Researcher: The target is a BolA-like protein from Hypocreomycetidae: MSSTSATPLEDAIRAKLTAALSPITLEIYNDSHLHSHHKAMQGVTSKETHFRLVIISDSFAAKMQPARHRMIYALLRDEMAQEGGIHALQLRTLTPDEEKRQQKKKAAEAAAKEAAKETEKAESKTEPTEA

The starting design is a 94-residue minibinder: SEEDEELMKEEMKKKLEKTIEFVEKLPLSPEQFKLLKLSLESMAQNLIEEGTDEEEFYERYSVDDFGIDFSEENKKELQKLMFQMFQIAKKYRQ

Predicted starting complex, target first:
């Protein structure tokens, strides 16, 4: 049986980023179906043109976001350049510490919003006292 | 709120489009343009998802870190446009 992949670009992305970055998290989302009607996609038949990547790696330590993006672009240069290749790439690049801080911040924001809703509900249920 | 998040995404999309239009006019190689577009699109999404204060924003997204030699005038304009994307995210996050 031939080892022909239905997702050759995703396979290449996974292989290259795993080898170069040893990520603790690598999520690859193919969003190409959301963009098939765009003017830039006229005449394109590839099903792998738009990707979102979530990459959590210690390799990003001490690098600012544009520098991290340069790393990823350099690793995937061929896939970005080839005919029928990656047309658009969206990156979320974090260290494990940054992911932990972001998760804590989101949890705190969610708790604060939930508390505000509880207060708003209690106030709306209370009939105003005139006088 | 979910409505505020949707409004933020719409406003961010418009600002990102204007920023990319500015970048399209710069004397960039095709590689430089692709990198800059990639980074700006990623920044816009990350700003939507993260709460970042102004000081942290300037430290995370220095125009100098793109590895592109911008004129000082173009550097200032790009930084201003990126800051406006931050302002959109801040407006809806309070």
């Amino acid at each position: 049986m031939s080892s022909t992949s239905a997702t050759p670009l995703e396979d290449a992305i996974r292989a290259k980023l795993t080898a170069a970055l040893s990520p603790i998290t690598l999520e690859i989302y193919n969003d190409s179906h959301l963009h098939s009607h765009h003017k830039a996609m006229q005449g394109v038949t590839s099903k792998e043109t738009h990707f979102r990547l979530v990459i959590i790696s210690d390799s990003f330590a001490a690098k600012m976001q544009p520098a991290r993006h340069r790393m990823i672009y350099a690793l995937l240069r061929d896939e970005m350049a080839q005919e029928g290749g990656i047309h658009a790439l969206q990156l979320r690049t974090l260290t494990p510490d940054e992911e932990k801080r972001q998760q804590k911040k989101k949890a705190a924001e969610a708790a604060a919003k939930e508390a505000a809703k509880e207060t708003e509900k209690a106030e709306s249920k209370t009939e105003p006292t005139e006088a | 709120s979910e409505e505020d998040e949707e409004l933020m995404k719409e406003e961010m999309k418009k600002k990102l489009e204007k920023t990319i239009e500015f970048v399209e006019k710069l004397p960039l190689s095709p590689e430089q343009f692709k990198l800059l577009k990639l980074s700006l699109e990623s920044m816009a999404q990350n700003l939507i998802e993260e709460g970042t204060d102004e000081e942290e924003f300037y430290e995370r997204y220095s125009v100098d870190d793109f590895g592109i030699d911008f004129s000082e005038e173009n550097k200032k304009e790009l930084q201003k446009l990126m800051f406006q994307m931050f302002q959109i995210a801040k407006k809806y996050r309070q």

How does it sit on the target?

Modeller: All the structures and outcomes here are computed, and none has been checked by experiment. The binder's second helix supplies the central contacts. Its L35 and L38 lie against target Y73, S39 hydrogen-bonds to target H69, and S42 hydrogen-bonds to the backbone of L91 in a target strand. Binder loop residues Y61, D65 and F66 gather around P66 in a target helix. Salt bridges join binder E31 to target R77 and binder R93 to target E109.

Researcher: What does S42Y+G51H+E59V do to the binder?

Modeller: It is predicted to be strongly damaging. The mutant cannot be placed reliably on the target. Originally S42 bonds to target L91, the G51 backbone bonds to target K105, and E59 only grazes target M64. Tyrosine may crowd the strand, but the three effects cannot be separated.

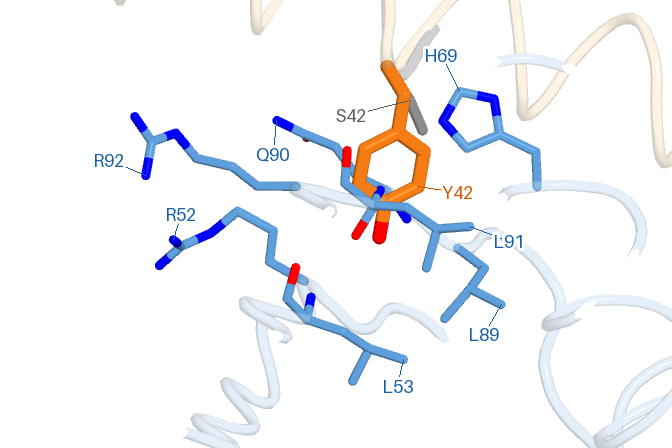
S42Y is laid onto the earlier pose, with the old side chain gray, the new one orange and target residues, including H69 and L91, blue. Here and below, any dashes link polar atoms that lie close in one sampled model; a bond that most other predictions lack is treated as absent in the text.

Researcher: And S39L, in the second helix?

Modeller: The predicted effect is strongly negative. Leucine cannot make serine's hydrogen bond to target H69, and no dependable binding position emerges.

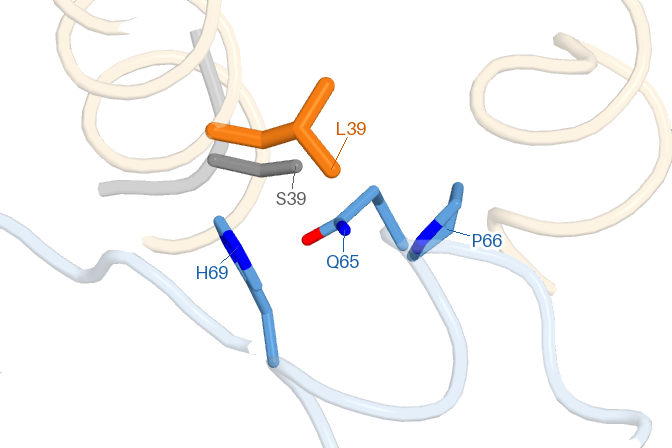
S39L is shown with target Q65, P66 and H69.

Researcher: What about F66L in the loop?

Modeller: That is predicted to be damaging. Both side chains touch target P66, but an aromatic face probably covers the proline ring better than a branched leucine does.

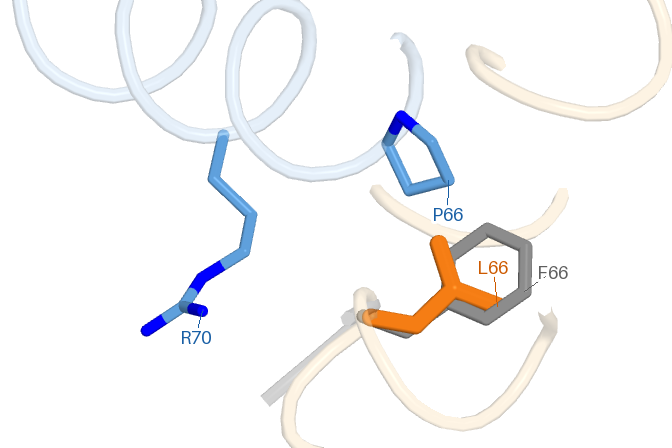
F66L is shown beside target P66 and R70.

Researcher: How does S39A fare?

Modeller: It is predicted to be very damaging, and its placement is uncertain. Alanine is unlikely to crowd anything, so together with leucine it suggests that the hydroxyl bonding to target H69 is what matters.

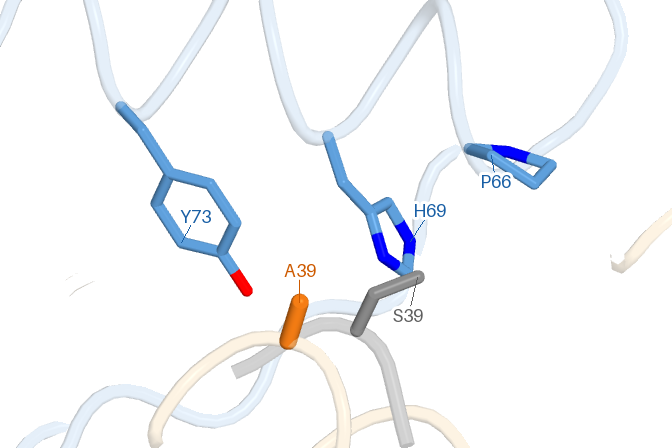
S39A appears with target P66, H69 and Y73.

Researcher: What happens with S42L?

Modeller: The predicted effect is large and negative, with no trustworthy arrangement of the complex. Leucine adds bulk and removes the hydroxyl that bonds to the backbone of target L91. An exposed strand backbone generally favors a polar partner.

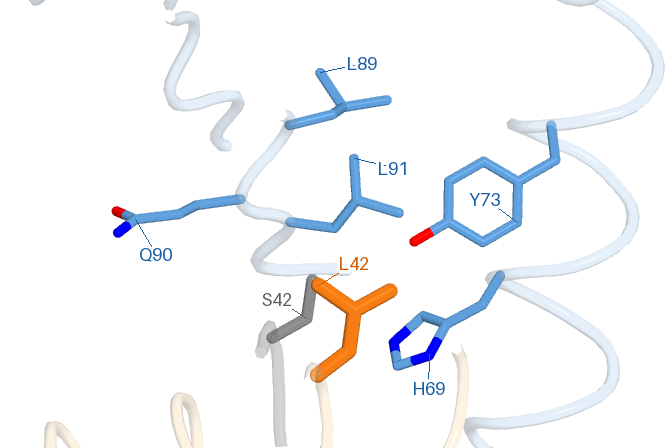
S42L is shown among target H69, Y73, L89, Q90 and L91.

Researcher: And S42M?

Modeller: This too is predicted to be severely damaging, again without a reliable pose. Methionine is more flexible than leucine, but that apparently cannot compensate for losing serine's bond to target L91.

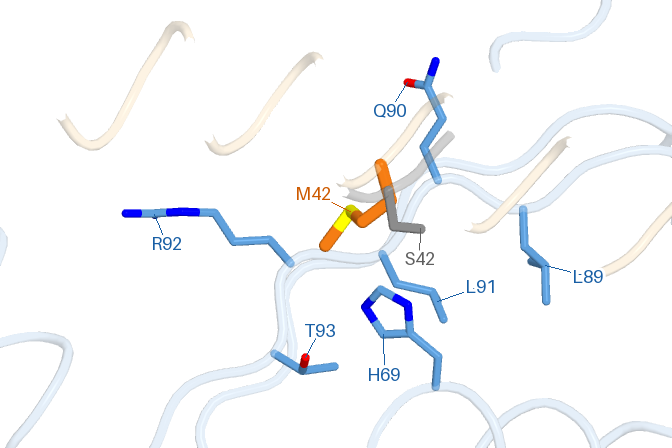
S42M appears with target H69 and L89 through T93.

Researcher: What about S42N?

Modeller: The predicted effect is negative, though less severe. Asparagine bonds to the backbones of target L89 and L91 and touches target Q90. However, binder L35 loses target H69, and binder L38 loses target L91. The larger polar group may nudge the helix out of its seat, so an added hydrogen bond need not be a net gain.

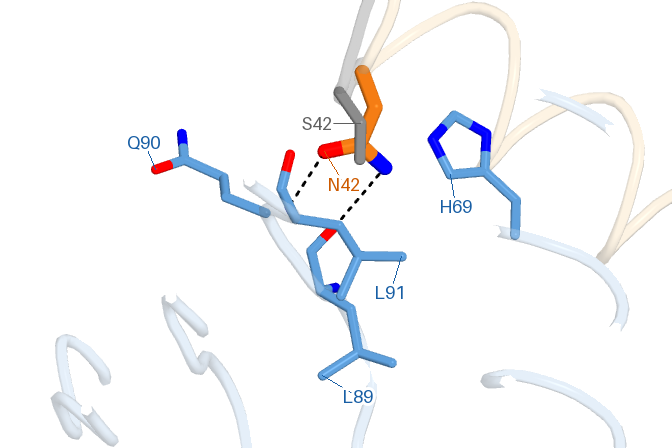
S42N is shown with target H69, L89, Q90 and L91.

Researcher: What does L38A do, a turn back along the helix?

Modeller: It is predicted to be highly damaging. Leucine reaches target Y73, L89 and L91, whereas alanine keeps only Y73, adding a backbone hydrogen bond to it. Binder K34 and L35 also lose contacts. The short side chain probably leaves a hydrophobic hollow unfilled.

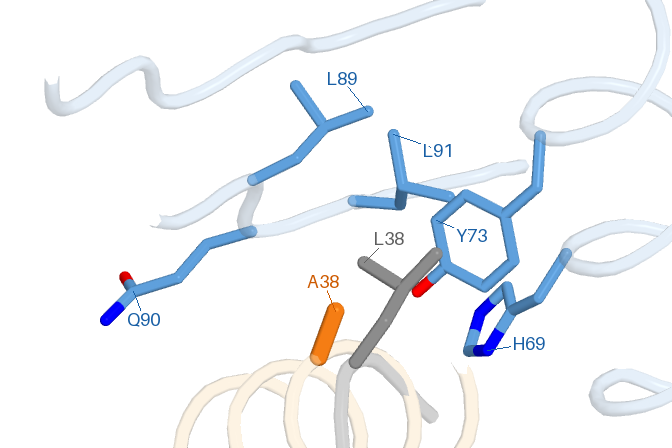
L38A appears with target H69, Y73, L89 and L91.

Researcher: And L38M?

Modeller: This mutation is predicted to be advantageous. Methionine keeps leucine's contacts with target Y73, L89 and L91 and also reaches target H69. Its longer, flexible chain seems to fit better between the target's helix and strand. This becomes the best design so far, and M38 is carried forward.

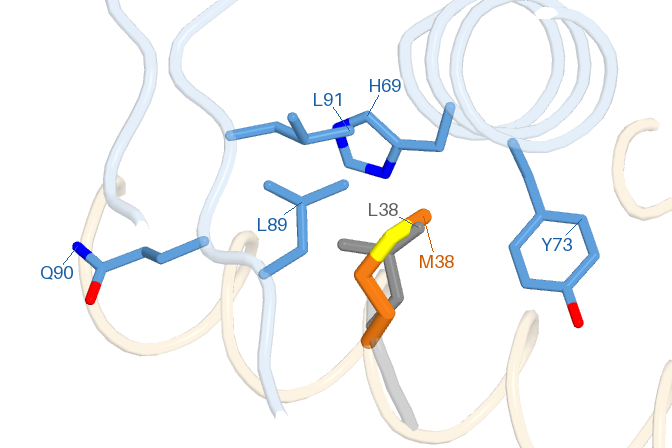
L38M appears with target H69, Y73, L89 and L91.

Researcher: On that design, what does L35M+M38F+R93A do?

Modeller: Its predicted effect is negative. M35 loses leucine's contact with target H69. F38 keeps target Y73 and L89 but trades H69 and L91 for M80, H87 and A88, perhaps because the rigid ring needs room elsewhere. In the fourth helix, A93 gives up the salt bridge to target E109. New hydrogen bonds form elsewhere, and no single mutation can be blamed.

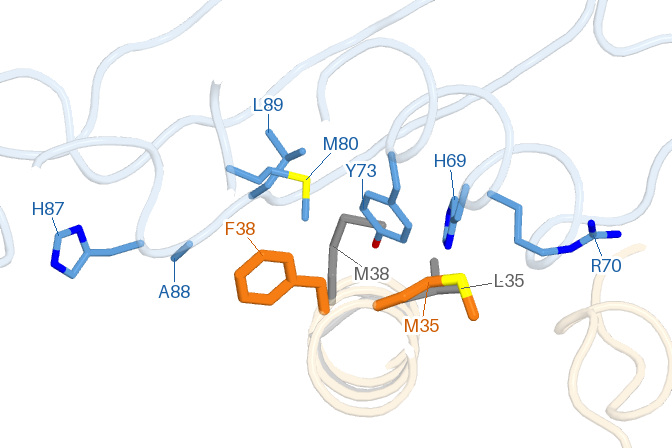
M38F and L35M are shown with target H69, Y73, M80, H87 and L89.

Researcher: How does S42M behave with M38 in place?

Modeller: It is again predicted to be strongly damaging, and the binder has no convincing placement. The serine's bond to target L91 appears to matter with either residue at binder position 38.

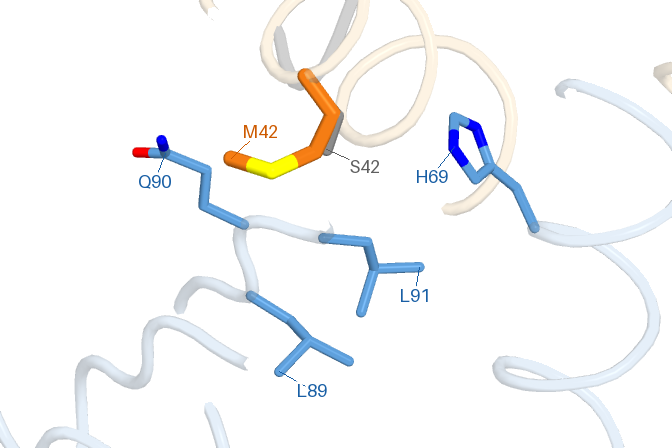
S42M is laid onto the earlier pose beside target H69, L89, Q90 and L91.

Researcher: What about E31L+L35R+D65W?

Modeller: The predicted effect is strongly negative, and the binder shifts. L31 loses the salt bridge to target R77, R35 keeps only target Y73, and W65 keeps only target P66. Binder M38 slips from target H69 and L91 toward M80. Removing two acids and adding arginine may suit this arginine-bearing target helix poorly, though the causes are entangled.

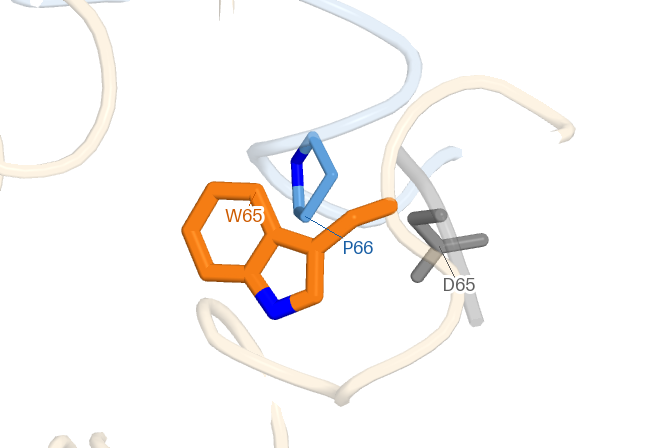
D65W is shown near target P66, with the old binder laid onto the new pose.

Researcher: And Y61H, in the loop?

Modeller: It is predicted to be tolerated, with no clear gain, so tyrosine stays. Either ring rests against target Q65, which may explain the tolerance, although binder G51 loses its backbone bond to target K105.

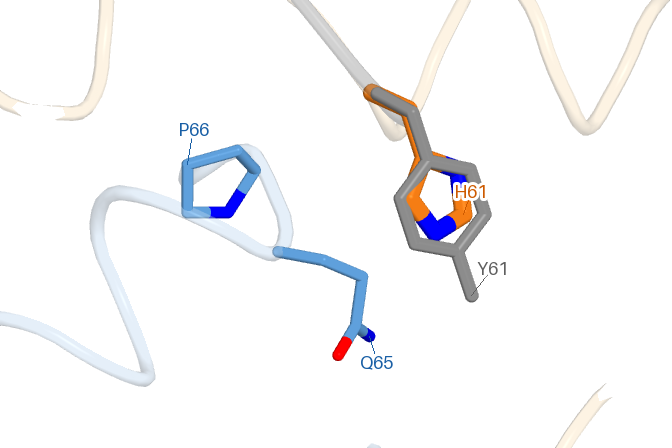
Y61H is shown with target Q65 and P66.

Researcher: What does F66A do?

Modeller: This mutant is predicted to be very damaging. Alanine only brushes target P66 and R70, and binder E31 fits less closely against target R77. The order of phenylalanine, leucine, then alanine suggests that covering the proline matters.

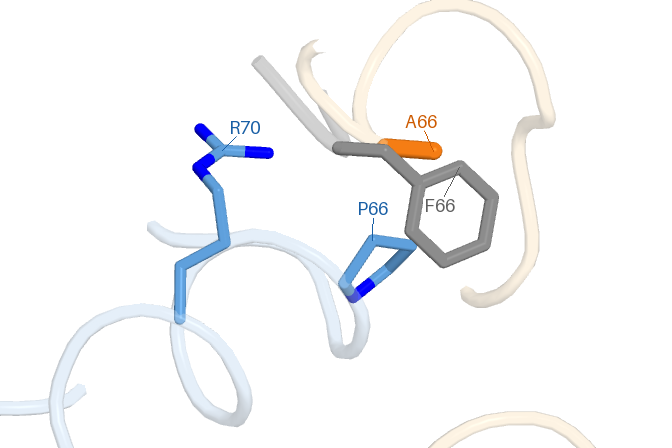
F66A appears beside target P66 and R70.

Researcher: And next door, G67W?

Modeller: The predicted effect is negative. Tryptophan lies against target R70, which glycine hardly reaches, and binder N46 gains contact with target R92. These contacts do not explain the result; the loop may need glycine's backbone freedom.

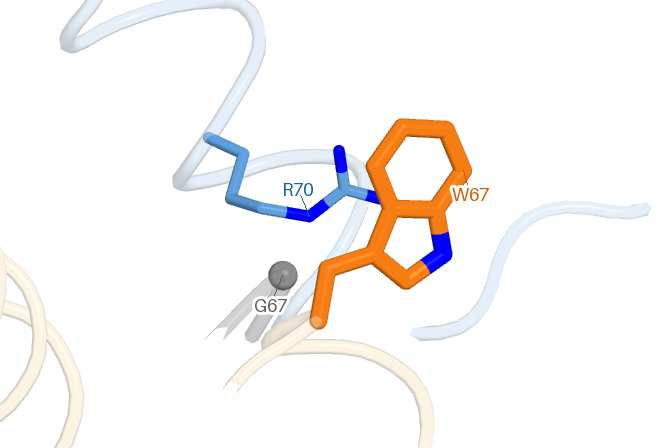
G67W is shown with target R70.

Researcher: How about D65A, in the same loop?

Modeller: Here the predicted effect is positive, so A65 joins M38 in the best design so far. Alanine keeps the contacts with target M64 and P66 and the backbone bond to target R70, so contacts alone give no reason. Possibly a methyl group is easier to bury against methionine and proline than a charged carboxylate.

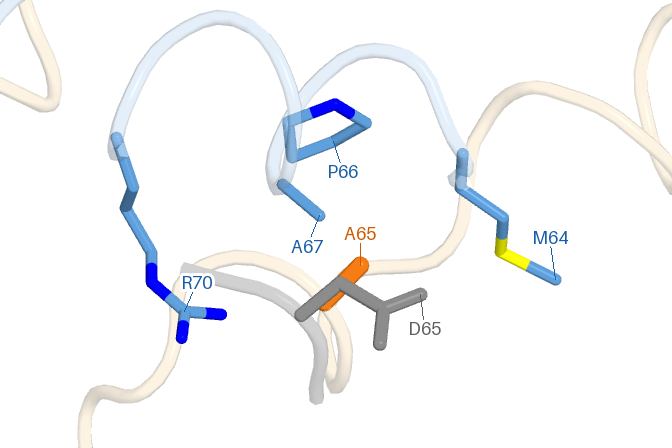
D65A is shown with target M64, P66, A67 and R70.

Researcher: What does E31D+D53N+S62T do?

Modeller: The predicted effect is neutral, and the set is not kept. D31 preserves the salt bridge to target R77 and hydrogen-bonds to target Y73. N53 loses a marginal contact with target K105, while T62 touches target M64 as serine does. These conservative changes seem to preserve the useful chemistry.

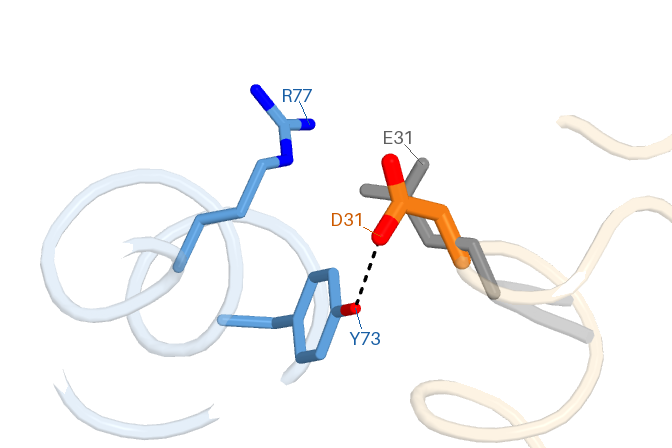
E31D appears with target Y73 and R77.

Researcher: And L35E, in the second helix?

Modeller: It is predicted to be tolerated, without improving on leucine, which stays. Glutamate keeps target Y73, gives up H69 and R70, and forms a salt bridge with R77. Binder M38 trades target H69 and L91 for A88, and binder S39 and F66 gain backbone bonds. The polar gains may offset the lost packing.

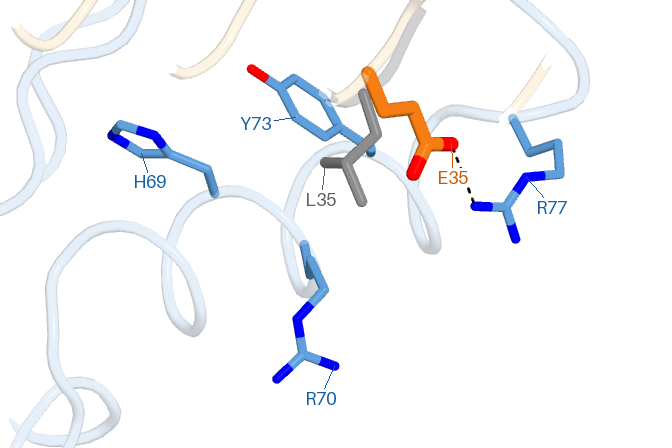
L35E is shown with target H69, R70, Y73 and R77.

Researcher: What about M43I+G51V+R60M?

Modeller: The combination is predicted to be advantageous, and all three are kept. In the second helix, I43 meets target H69, where methionine has no lasting contact. Loop residue V51 retains the backbone bond to target K105, adds one to Q102, and leans on K105 and K106. In the third helix, M60 keeps the backbone bond with target Q65, nestles against M64 and Q65, and removes a positive charge near target R101. Binder E31, K34 and L35 lose some packing. Added nonpolar contact and reduced repulsion are both plausible causes, but neither is isolated.

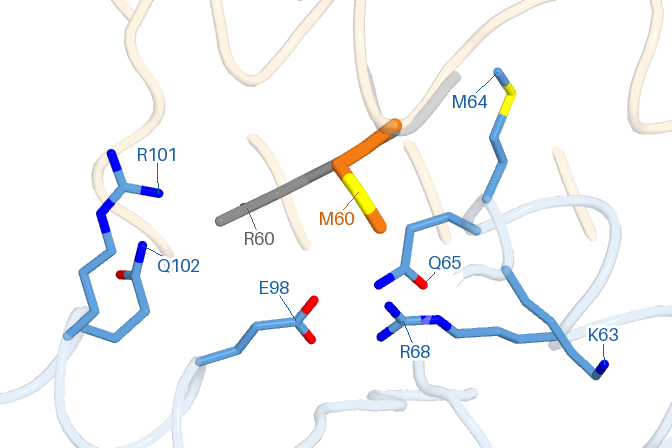
R60M is shown with target residues including M64, Q65, R68 and R101.

Researcher: Which design is best overall?

Modeller: The one carrying L38M+M43I+G51V+R60M+D65A. Relative to the start, the predicted effect is strongly positive, and the interface is modelled with confidence. Its sequence is: SEEDEELMKEEMKKKLEKTIEFVEKLPLSPEQFKLLKMSLESIAQNLIEEVTDEEEFYEMYSVDAFGIDFSEENKKELQKLMFQMFQIAKKYRQ

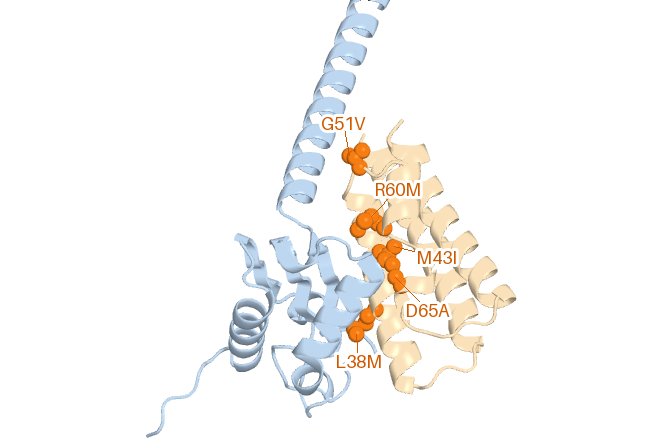
The final complex has the target in pale blue and the binder in pale orange, with side chains that differ from the start as orange spheres.

Researcher: So what does this target want from a binder?

Modeller: The predictions favor a helix with serines at 39 and 42, bonding to target H69 and the backbone of target L91. Beside them, binder position 38 does best with a long, flexible hydrophobic side chain, methionine, against target Y73 and L89. In the binder's loop, they favor phenylalanine at 66 over target P66, alanine over aspartate at 65, and glycine over tryptophan at 67.

Binder I43, V51 and M60 are favored as a group. An acid at binder position 31 pairs with target R77, and binder R93 with target E109, although neither is varied alone. There is some latitude at binder positions 35 and 61, which accept glutamate and histidine respectively.

The predictions argue against replacing either serine with a nonpolar residue, enlarging position 42 even to asparagine, or shrinking the side chains at 38 and 66.